Engineer: The target is a cupin domain-containing protein from the Terrabacteria group: MSTYPSFQRINLKDLYQRITDDYQNFIVNEVDESCMHLAVMTGTYPWHRHPDADELFLVLEGELIIEFKEHEAVTLHPYEIFTIPAGIIHRTRTTQRSVNLCFEHTQATTEFV

The starting binder is a nanobody: QVQLVESGGGVVQPGRSLRLSCAASGSTSSIKIMGWYRQAPGKQRELVASIRIRSGRTNYADSVKGRFTISRDNSKNTMYLQMNSLKPEDTAVYYCYAIALESVGPFPGAKIRYWGQGTQVTVSS

Predicted structure:
Amino acid sequence: MSTYPSFQRINLKDLYQRITDDYQNFIVNEVDESCMHLAVMTGTYPWHRHPDADELFLVLEGELIIEFKEHEAVTLHPYEIFTIPAGIIHRTRTTQRSVNLCFEHTQATTEFV
Amino acid sequence: QVQLVESGGGVVQPGRSLRLSCAASGSTSSIKIMGWYRQAPGKQRELVASIRIRSGRTNYADSVKGRFTISRDNSKNTMYLQMNSLKPEDTAVYYCYAIALESVGPFPGAKIRYWGQGTQVTVSS
């Protein structure tokens, strides 16, 4: 399991700097009913939505472009955050390697369009 | 991916108990949450109980708190729902579910919900 226990210091850079894959996403930890995903990506992730959960992105390295069907795209730079409300169809795209955190409800699921 | 098989449903009198089981197979290491939904005739499917695999933290619908207990046997990849003090209002088809974080396949990184086939629980005199 990639989820780490409580009472353990975790250095996120140690986790992601060895990742060379075009896409990896795993749950690092949980807080109450929410979980934190760490993602390393290059390229485009398909159009989707999370029907019953908000999703917050936080960029650590690179840039993350969030594209929408009915809203202007948002570009996140390191240390910038953006919350996508439940049900909003979106996709994420990178121009170079991006490292980001994603916070969402533990019960959140993905519905592809 | 993940397959779920329920068992243990049946017909019982009010006040009695039943124990449901859900056996998981396939990519079971990807499962992050397991639990139970139920659907009574003419009603929407509702969450009954859930358990987080790593931490063991549980959640219950208010209508079943103190009467139902969810548990898991990690060695068998099996989840249980102990249902005590059953009431006619508990009559429903009970569905096991799991949420898995997919690491391979066409959509890595997605959390996908899987359902069992359902098992009928009927509480009547």

How does it sit?

Analyst: All structures and binding effects here are computed rather than measured. Numbering is sequential along each chain, with no antibody scheme. The binder's CDR3 makes most of the contact, lying against target residues including Tyr23, His37 and Phe112, and pairing its Lys111 with target Glu104. In CDR2, Arg52 and Arg57 face the target's acidic patch of Glu30, Asp32 and Glu33. CDR1 touches target Ile27, Thr106 and Gln107. This design is the first reference, meaning the best so far.

Engineer: The first round changes binder Ser29 to Ile, at a CDR1 position with no lasting target contact. What happens to binding?

Analyst: It likely stays put. Ile29 doesn't engage the target either, and the edit is not kept.

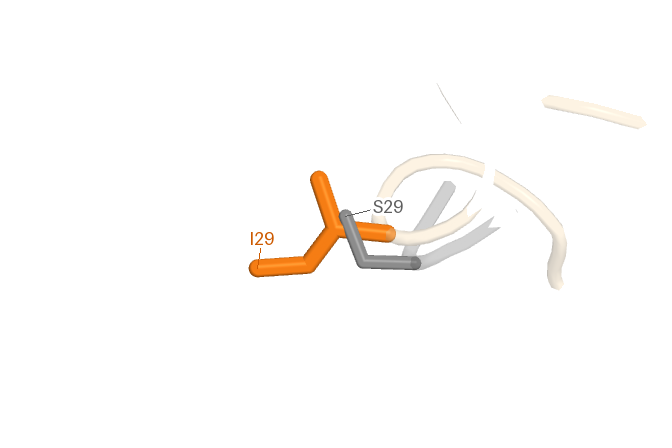
Binder Ser29 to Ile, with the old side chain gray and the new one orange; target residues, otherwise blue, are too distant to appear. Only one of the repeated predictions is pictured each time, with dashes for its possible hydrogen bonds; a bond that most other predictions lack is treated as absent in the text.

Engineer: Binder Leu101 in CDR3 rests against target Phe26, Ile27 and His37. Any binding penalty from Leu101 to Phe?

Analyst: None; it's a predicted bonus, and Phe101 joins the reference. The ring meets target Asn25, Ile27 and His37, while binder Lys111 gains a hydrogen bond to His37 and loses one to the target's Thr106 backbone. A broad, flat side chain may fit this surface better than a branched one.

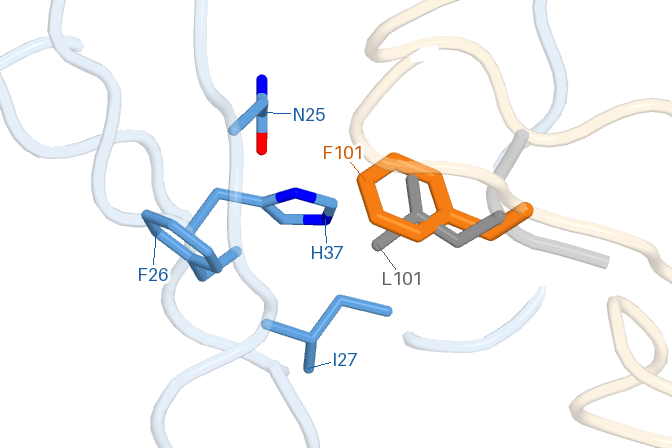
Binder Leu101 to Phe, beside target Asn25, Phe26, Ile27 and His37.

Engineer: Next come binder Ile33 to Thr, Gly109 to Arg and Lys111 to Ile. Ile33 in CDR1 contacts target Thr106 and Gln107, and Gly109 grazes target Tyr23, Asn25 and Tyr45. Lys111 bonds with target Glu104, His37 and Thr110. True or false: binding changes very little.

Analyst: False; predicted binding deteriorates sharply, and the variant cannot be placed reliably. Losing the lysine's salt bridge is a plausible cause, but the three edits can't be separated.

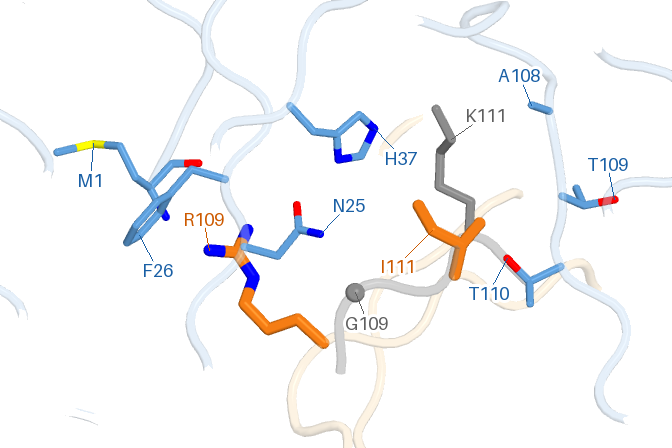
Binder Lys111 to Ile and Gly109 to Arg, overlaid on the earlier pose near target Asn25, His37 and Thr110.

Engineer: Binder Ser50 in CDR2 hydrogen-bonds to target Gln107. Arg113 in CDR3 bonds to that residue's backbone and leans on target Thr109. Do Ser50 to Gln and Arg113 to Ile undermine what the reference does well?

Analyst: Yes, severely in the prediction, which offers no dependable arrangement. Glutamine might crowd Gln107, and isoleucine's side chain cannot replace the arginine's hydrogen bond. Either could be responsible.

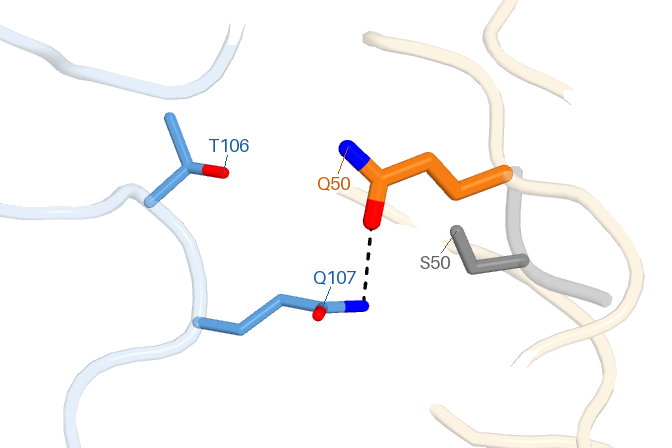
Binder Ser50 to Gln, with target Thr106 and Gln107.

Engineer: Binder Thr28 in CDR1 has no stable contact with the target. Does Thr28 to Val bind more tightly than the reference?

Analyst: No, predicted binding is essentially unchanged, probably because valine finds no partner either. Thr28 stays.

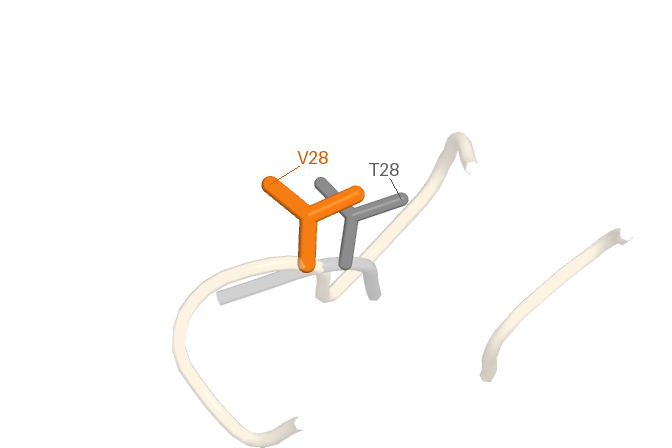
Binder Thr28 to Val, with no target residue near enough to show.

Engineer: Binder Arg52 forms salt bridges with target Glu30 and Glu33, while Phe101 covers target Asn25, Ile27 and His37. What happens with Arg52 to Leu plus Phe101 to Leu?

Analyst: Binding likely goes down. Leu52 only skims the acidic patch, and Leu101 touches target Phe26 and Ile27 without reaching His37. Both the lost charge and the lost ring may contribute.

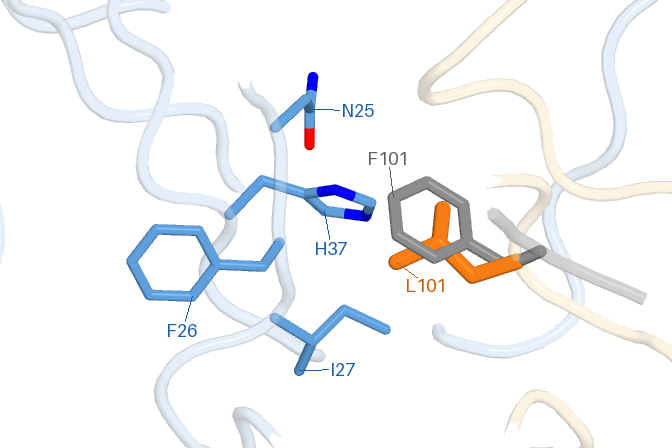
Binder Phe101 to Leu, near target Asn25, Phe26, Ile27 and His37.

Engineer: Binder Ile33 sits against target Thr106 and Gln107. Any penalty from Ile33 to Arg alone?

Analyst: Yes, a large predicted penalty. Yet Arg33 makes a salt bridge with target Glu33, hydrogen-bonds to Thr106 and still touches Gln107, so the contacts don't explain it. Perhaps a long, charged side chain is costly where binder Arg52 and Arg57 already engage Glu33.

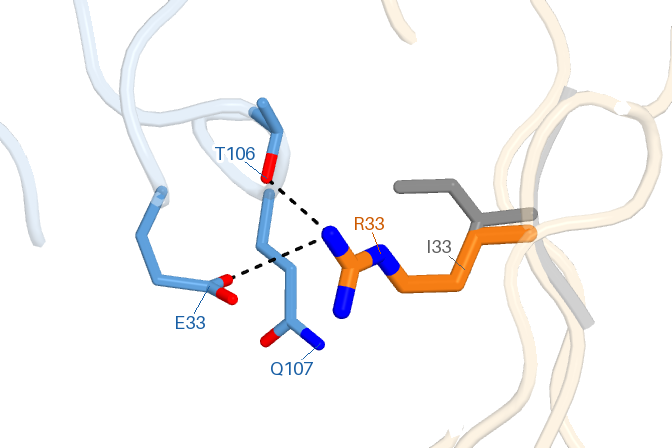
Binder Ile33 to Arg, with target Glu33, Thr106 and Gln107.

Engineer: Now binder Ile33 to Asn, Phe107 to Tyr and Gly109 to Ile. Ile33 has those same contacts. In CDR3, Phe107 brushes target Phe112, and Gly109 lightly meets target Tyr23, Asn25 and Tyr45. True or false: binding changes very little.

Analyst: False; predicted binding improves, and all three edits enter the reference. Ile109 lies against Tyr23 and takes over from binder Pro108 in making a backbone hydrogen bond to Tyr45. Pro108 settles against target Tyr45 and Pro46, Tyr107 presses on Phe112, and Asn33 makes only faint contact. Fuller coverage of the target's aromatic rings may explain the gain, though no single edit can be credited.

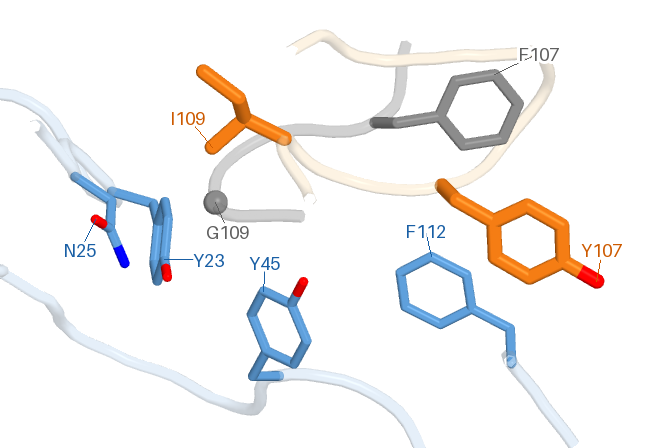
Binder Gly109 to Ile and Phe107 to Tyr, with target Tyr23, Asn25, Tyr45 and Phe112.

Engineer: Binder Asn33 grazes target Thr106 and Gln107, Arg57 pairs with target Asp32 and Glu33, and Tyr107 contacts target Phe112. Do Asn33 to Thr, Arg57 to Pro and Tyr107 to His undermine the reference?

Analyst: Yes, they are expected to weaken binding. Thr33 touches Gln107 and His107 keeps Phe112, but Pro57 holds nothing, and binder Arg54 leaves target Thr3 and Tyr4. Lost salt bridges or a proline-altered CDR2 could be the cause.

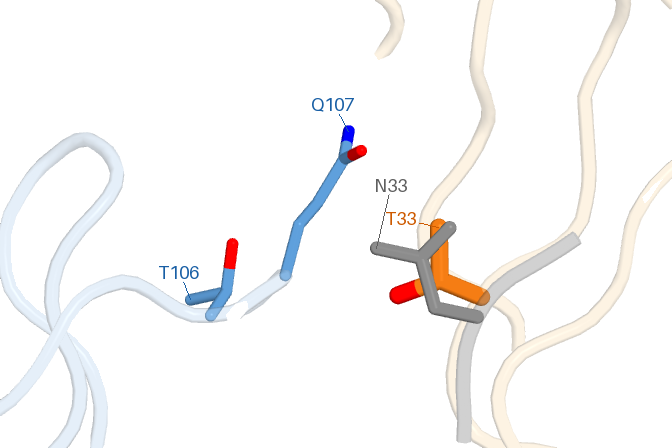
Binder Asn33 to Thr, beside target Thr106 and Gln107.

Engineer: In CDR3, Ile99 contacts target Gln107 and Thr109, Phe101 now meets target Asn25, Phe26 and His37, and Ile109 engages target Tyr23 and Tyr45. Does a variant with Ile99 to Leu, Phe101 to Gln and Ile109 to Gly bind more tightly?

Analyst: No; modelled binding is weaker. Gln101 hydrogen-bonds to Asn25 and His37, but Leu99 loses target Thr109 and Gly109 hardly reaches Tyr23. The new polar bonds apparently don't repay the lost packing.

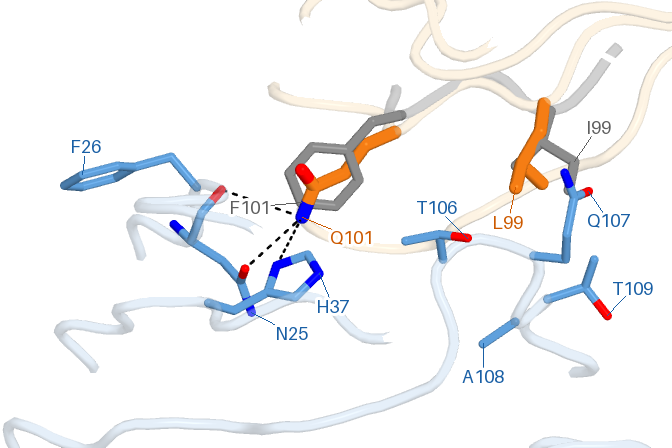
Binder Phe101 to Gln and Ile99 to Leu, near target Asn25, His37, Gln107 and Thr109.

Engineer: Binder Arg54 in CDR2 lies along target Thr3 and Tyr4, and Lys111 still bonds with target Glu104, His37 and Thr110. What happens with Arg54 to Ile and Lys111 to Phe?

Analyst: Binding likely falls steeply, and no trustworthy pose emerges. Both variants that make position 111 hydrophobic fare badly, suggesting that Glu104 needs a positive partner, although neither isolates that edit.

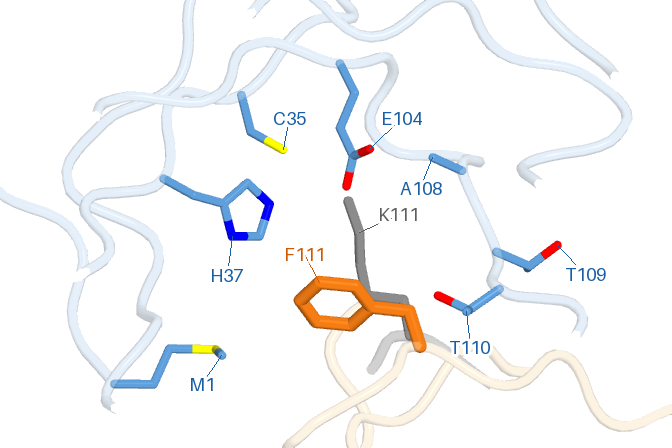
Binder Lys111 to Phe, near target Cys35, His37, Glu104 and Ala108.

Engineer: Binder Arg52 bridges target Glu30 and Glu33, and Tyr97 in CDR3 hydrogen-bonds to target Gln107. Any penalty from Arg52 to Met with Tyr97 to Val?

Analyst: Yes, a heavy one is predicted. Met52 touches target Glu33 and Thr106 but has no charge to offer, and Val97 falls out of contact. Removing polar links at both sites probably accounts for it.

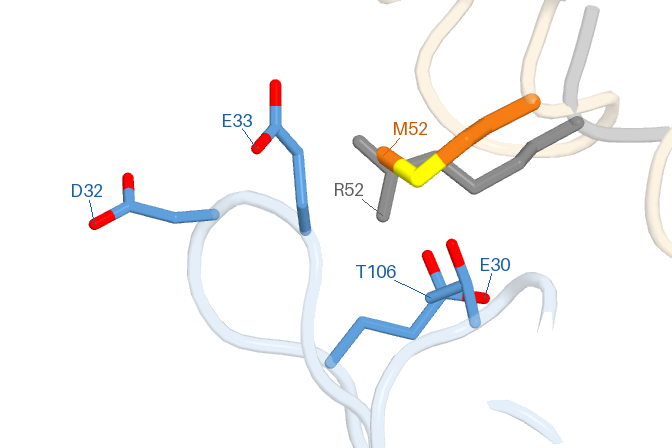
Binder Arg52 to Met, with target Glu30, Asp32, Glu33 and Thr106.

Engineer: Binder Asn59 in CDR2 just reaches target Glu33, and Arg113 holds the target's Gln107 backbone and Thr109. True or false: Asn59 to Lys with Arg113 to Glu changes binding very little.

Analyst: False; computed binding deteriorates greatly, leaving the new contacts uncertain. Glutamate cannot donate the arginine's hydrogen bond and adds negative charge against an acidic target site, though Lys59 may share the blame.

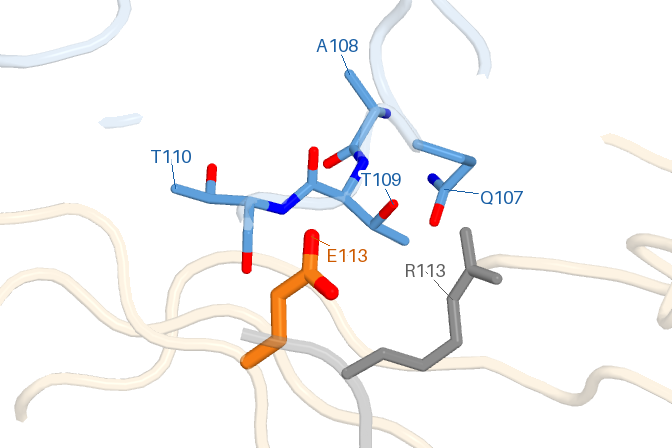
Binder Arg113 to Glu, beside target Gln107, Ala108, Thr109 and Thr110.

Engineer: Binder Lys32 in CDR1 rests on target Ile27, and Ile112 in CDR3 skims target Thr110 and Phe112. Do Lys32 to Ile and Ile112 to Leu undermine the reference?

Analyst: No, they are predicted to build on it, and both are kept. Ile32 only brushes Ile27, as Leu112 does Thr110. Binder Ser55 gains a hydrogen bond to target Glu30, while Arg57 loses its salt bridge to target Glu33. These contacts don't clearly explain the gain.

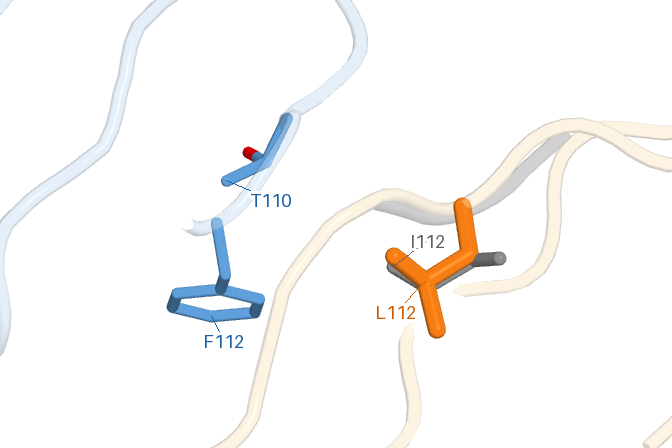
Binder Ile112 to Leu, with target Thr110 and Phe112.

Engineer: Binder Phe101 contacts target Asn25 and His37, Pro108 meets target Tyr45, Pro46 and Phe112, and Ile109 covers target Tyr23. Do Phe101 to Trp, Pro108 to Ile and Ile109 to Gly tighten binding?

Analyst: No; predicted binding is far weaker. Trp101 and Ile108 keep the same partners. Gly109 retains the backbone bond to Tyr45 but loses Tyr23, and binder Tyr107 leaves Phe112, which binder Val104 now touches. Removing proline while adding glycine may loosen the loop, and tryptophan may be too bulky.

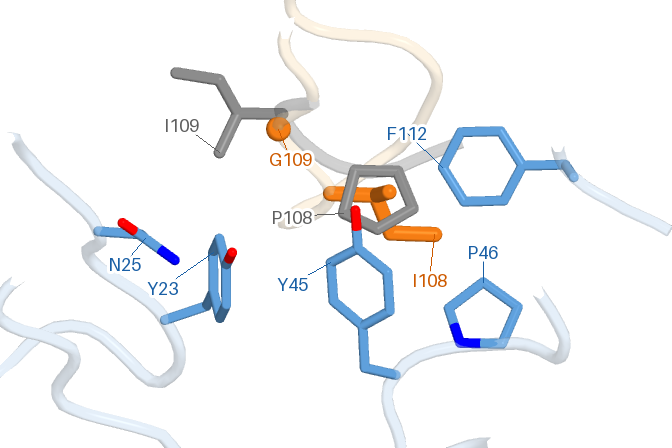
Binder Pro108 to Ile and Ile109 to Gly, near target Tyr23, Tyr45, Pro46 and Phe112.

Engineer: With binder Phe101 still against target Asn25 and His37, what happens with Phe101 to Asn alone?

Analyst: Binding likely goes down. Asn101 hydrogen-bonds to the Asn25 backbone but gives up His37, suggesting that this spot rewards ring packing over a small polar group.

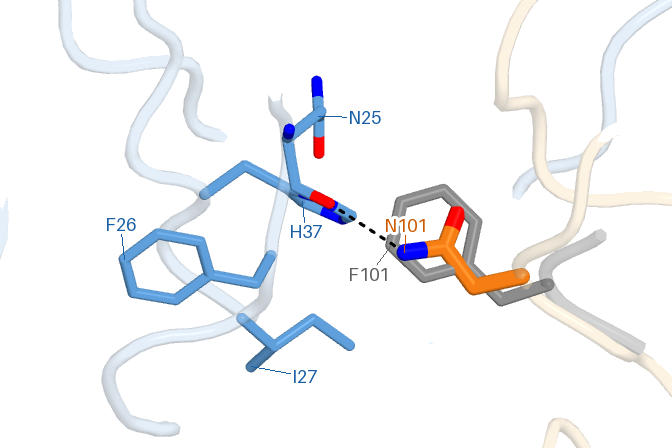
Binder Phe101 to Asn, with target Asn25, Phe26, Ile27 and His37.

Engineer: Which design comes out best overall?

Analyst: The one carrying Lys32 to Ile, Ile33 to Asn, Leu101 to Phe, Phe107 to Tyr, Gly109 to Ile and Ile112 to Leu. It is predicted to bind far better than the start, with a confidently modelled interface. Its sequence is: QVQLVESGGGVVQPGRSLRLSCAASGSTSSIINMGWYRQAPGKQRELVASIRIRSGRTNYADSVKGRFTISRDNSKNTMYLQMNSLKPEDTAVYYCYAIAFESVGPYPIAKLRYWGQGTQVTVSS

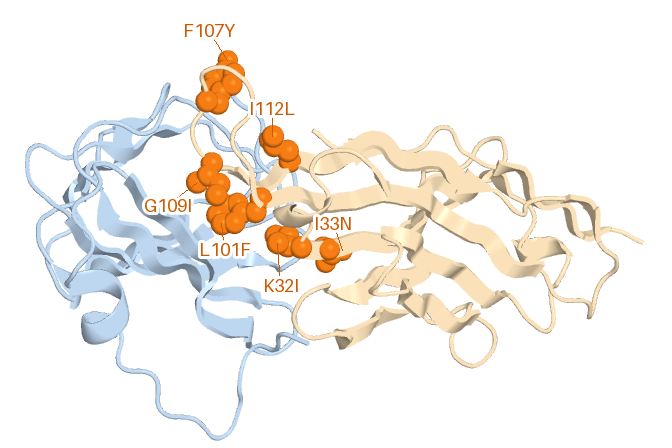
The whole final complex, with the target pale blue, the binder pale orange and side chains that differ from the start as orange spheres.

Engineer: What does this target want from a binder?

Analyst: The predictions favor a CDR3 that packs closely, supported by charged and polar anchors. Phe101 against target Asn25 and His37 has the clearest support, beating both Leu and Asn in single edits. Binder Tyr107, Pro108 and Ile109 appear to suit the target's aromatic Tyr23, Tyr45 and Phe112.

On evidence from combined edits, they also favor keeping the binder's positive Lys111 at target Glu104 and Arg52 at target Glu30 and Glu33, with Tyr97 and Arg113 hydrogen-bonding to target Gln107. They disfavor hydrophobic or acidic replacements for those anchors, arginine at binder position 33, and probably glycine at 109. The hydrophobic edits at binder positions 28 and 29 bring no predicted gain, and an extra hydrogen bond or salt bridge does not by itself make a design better.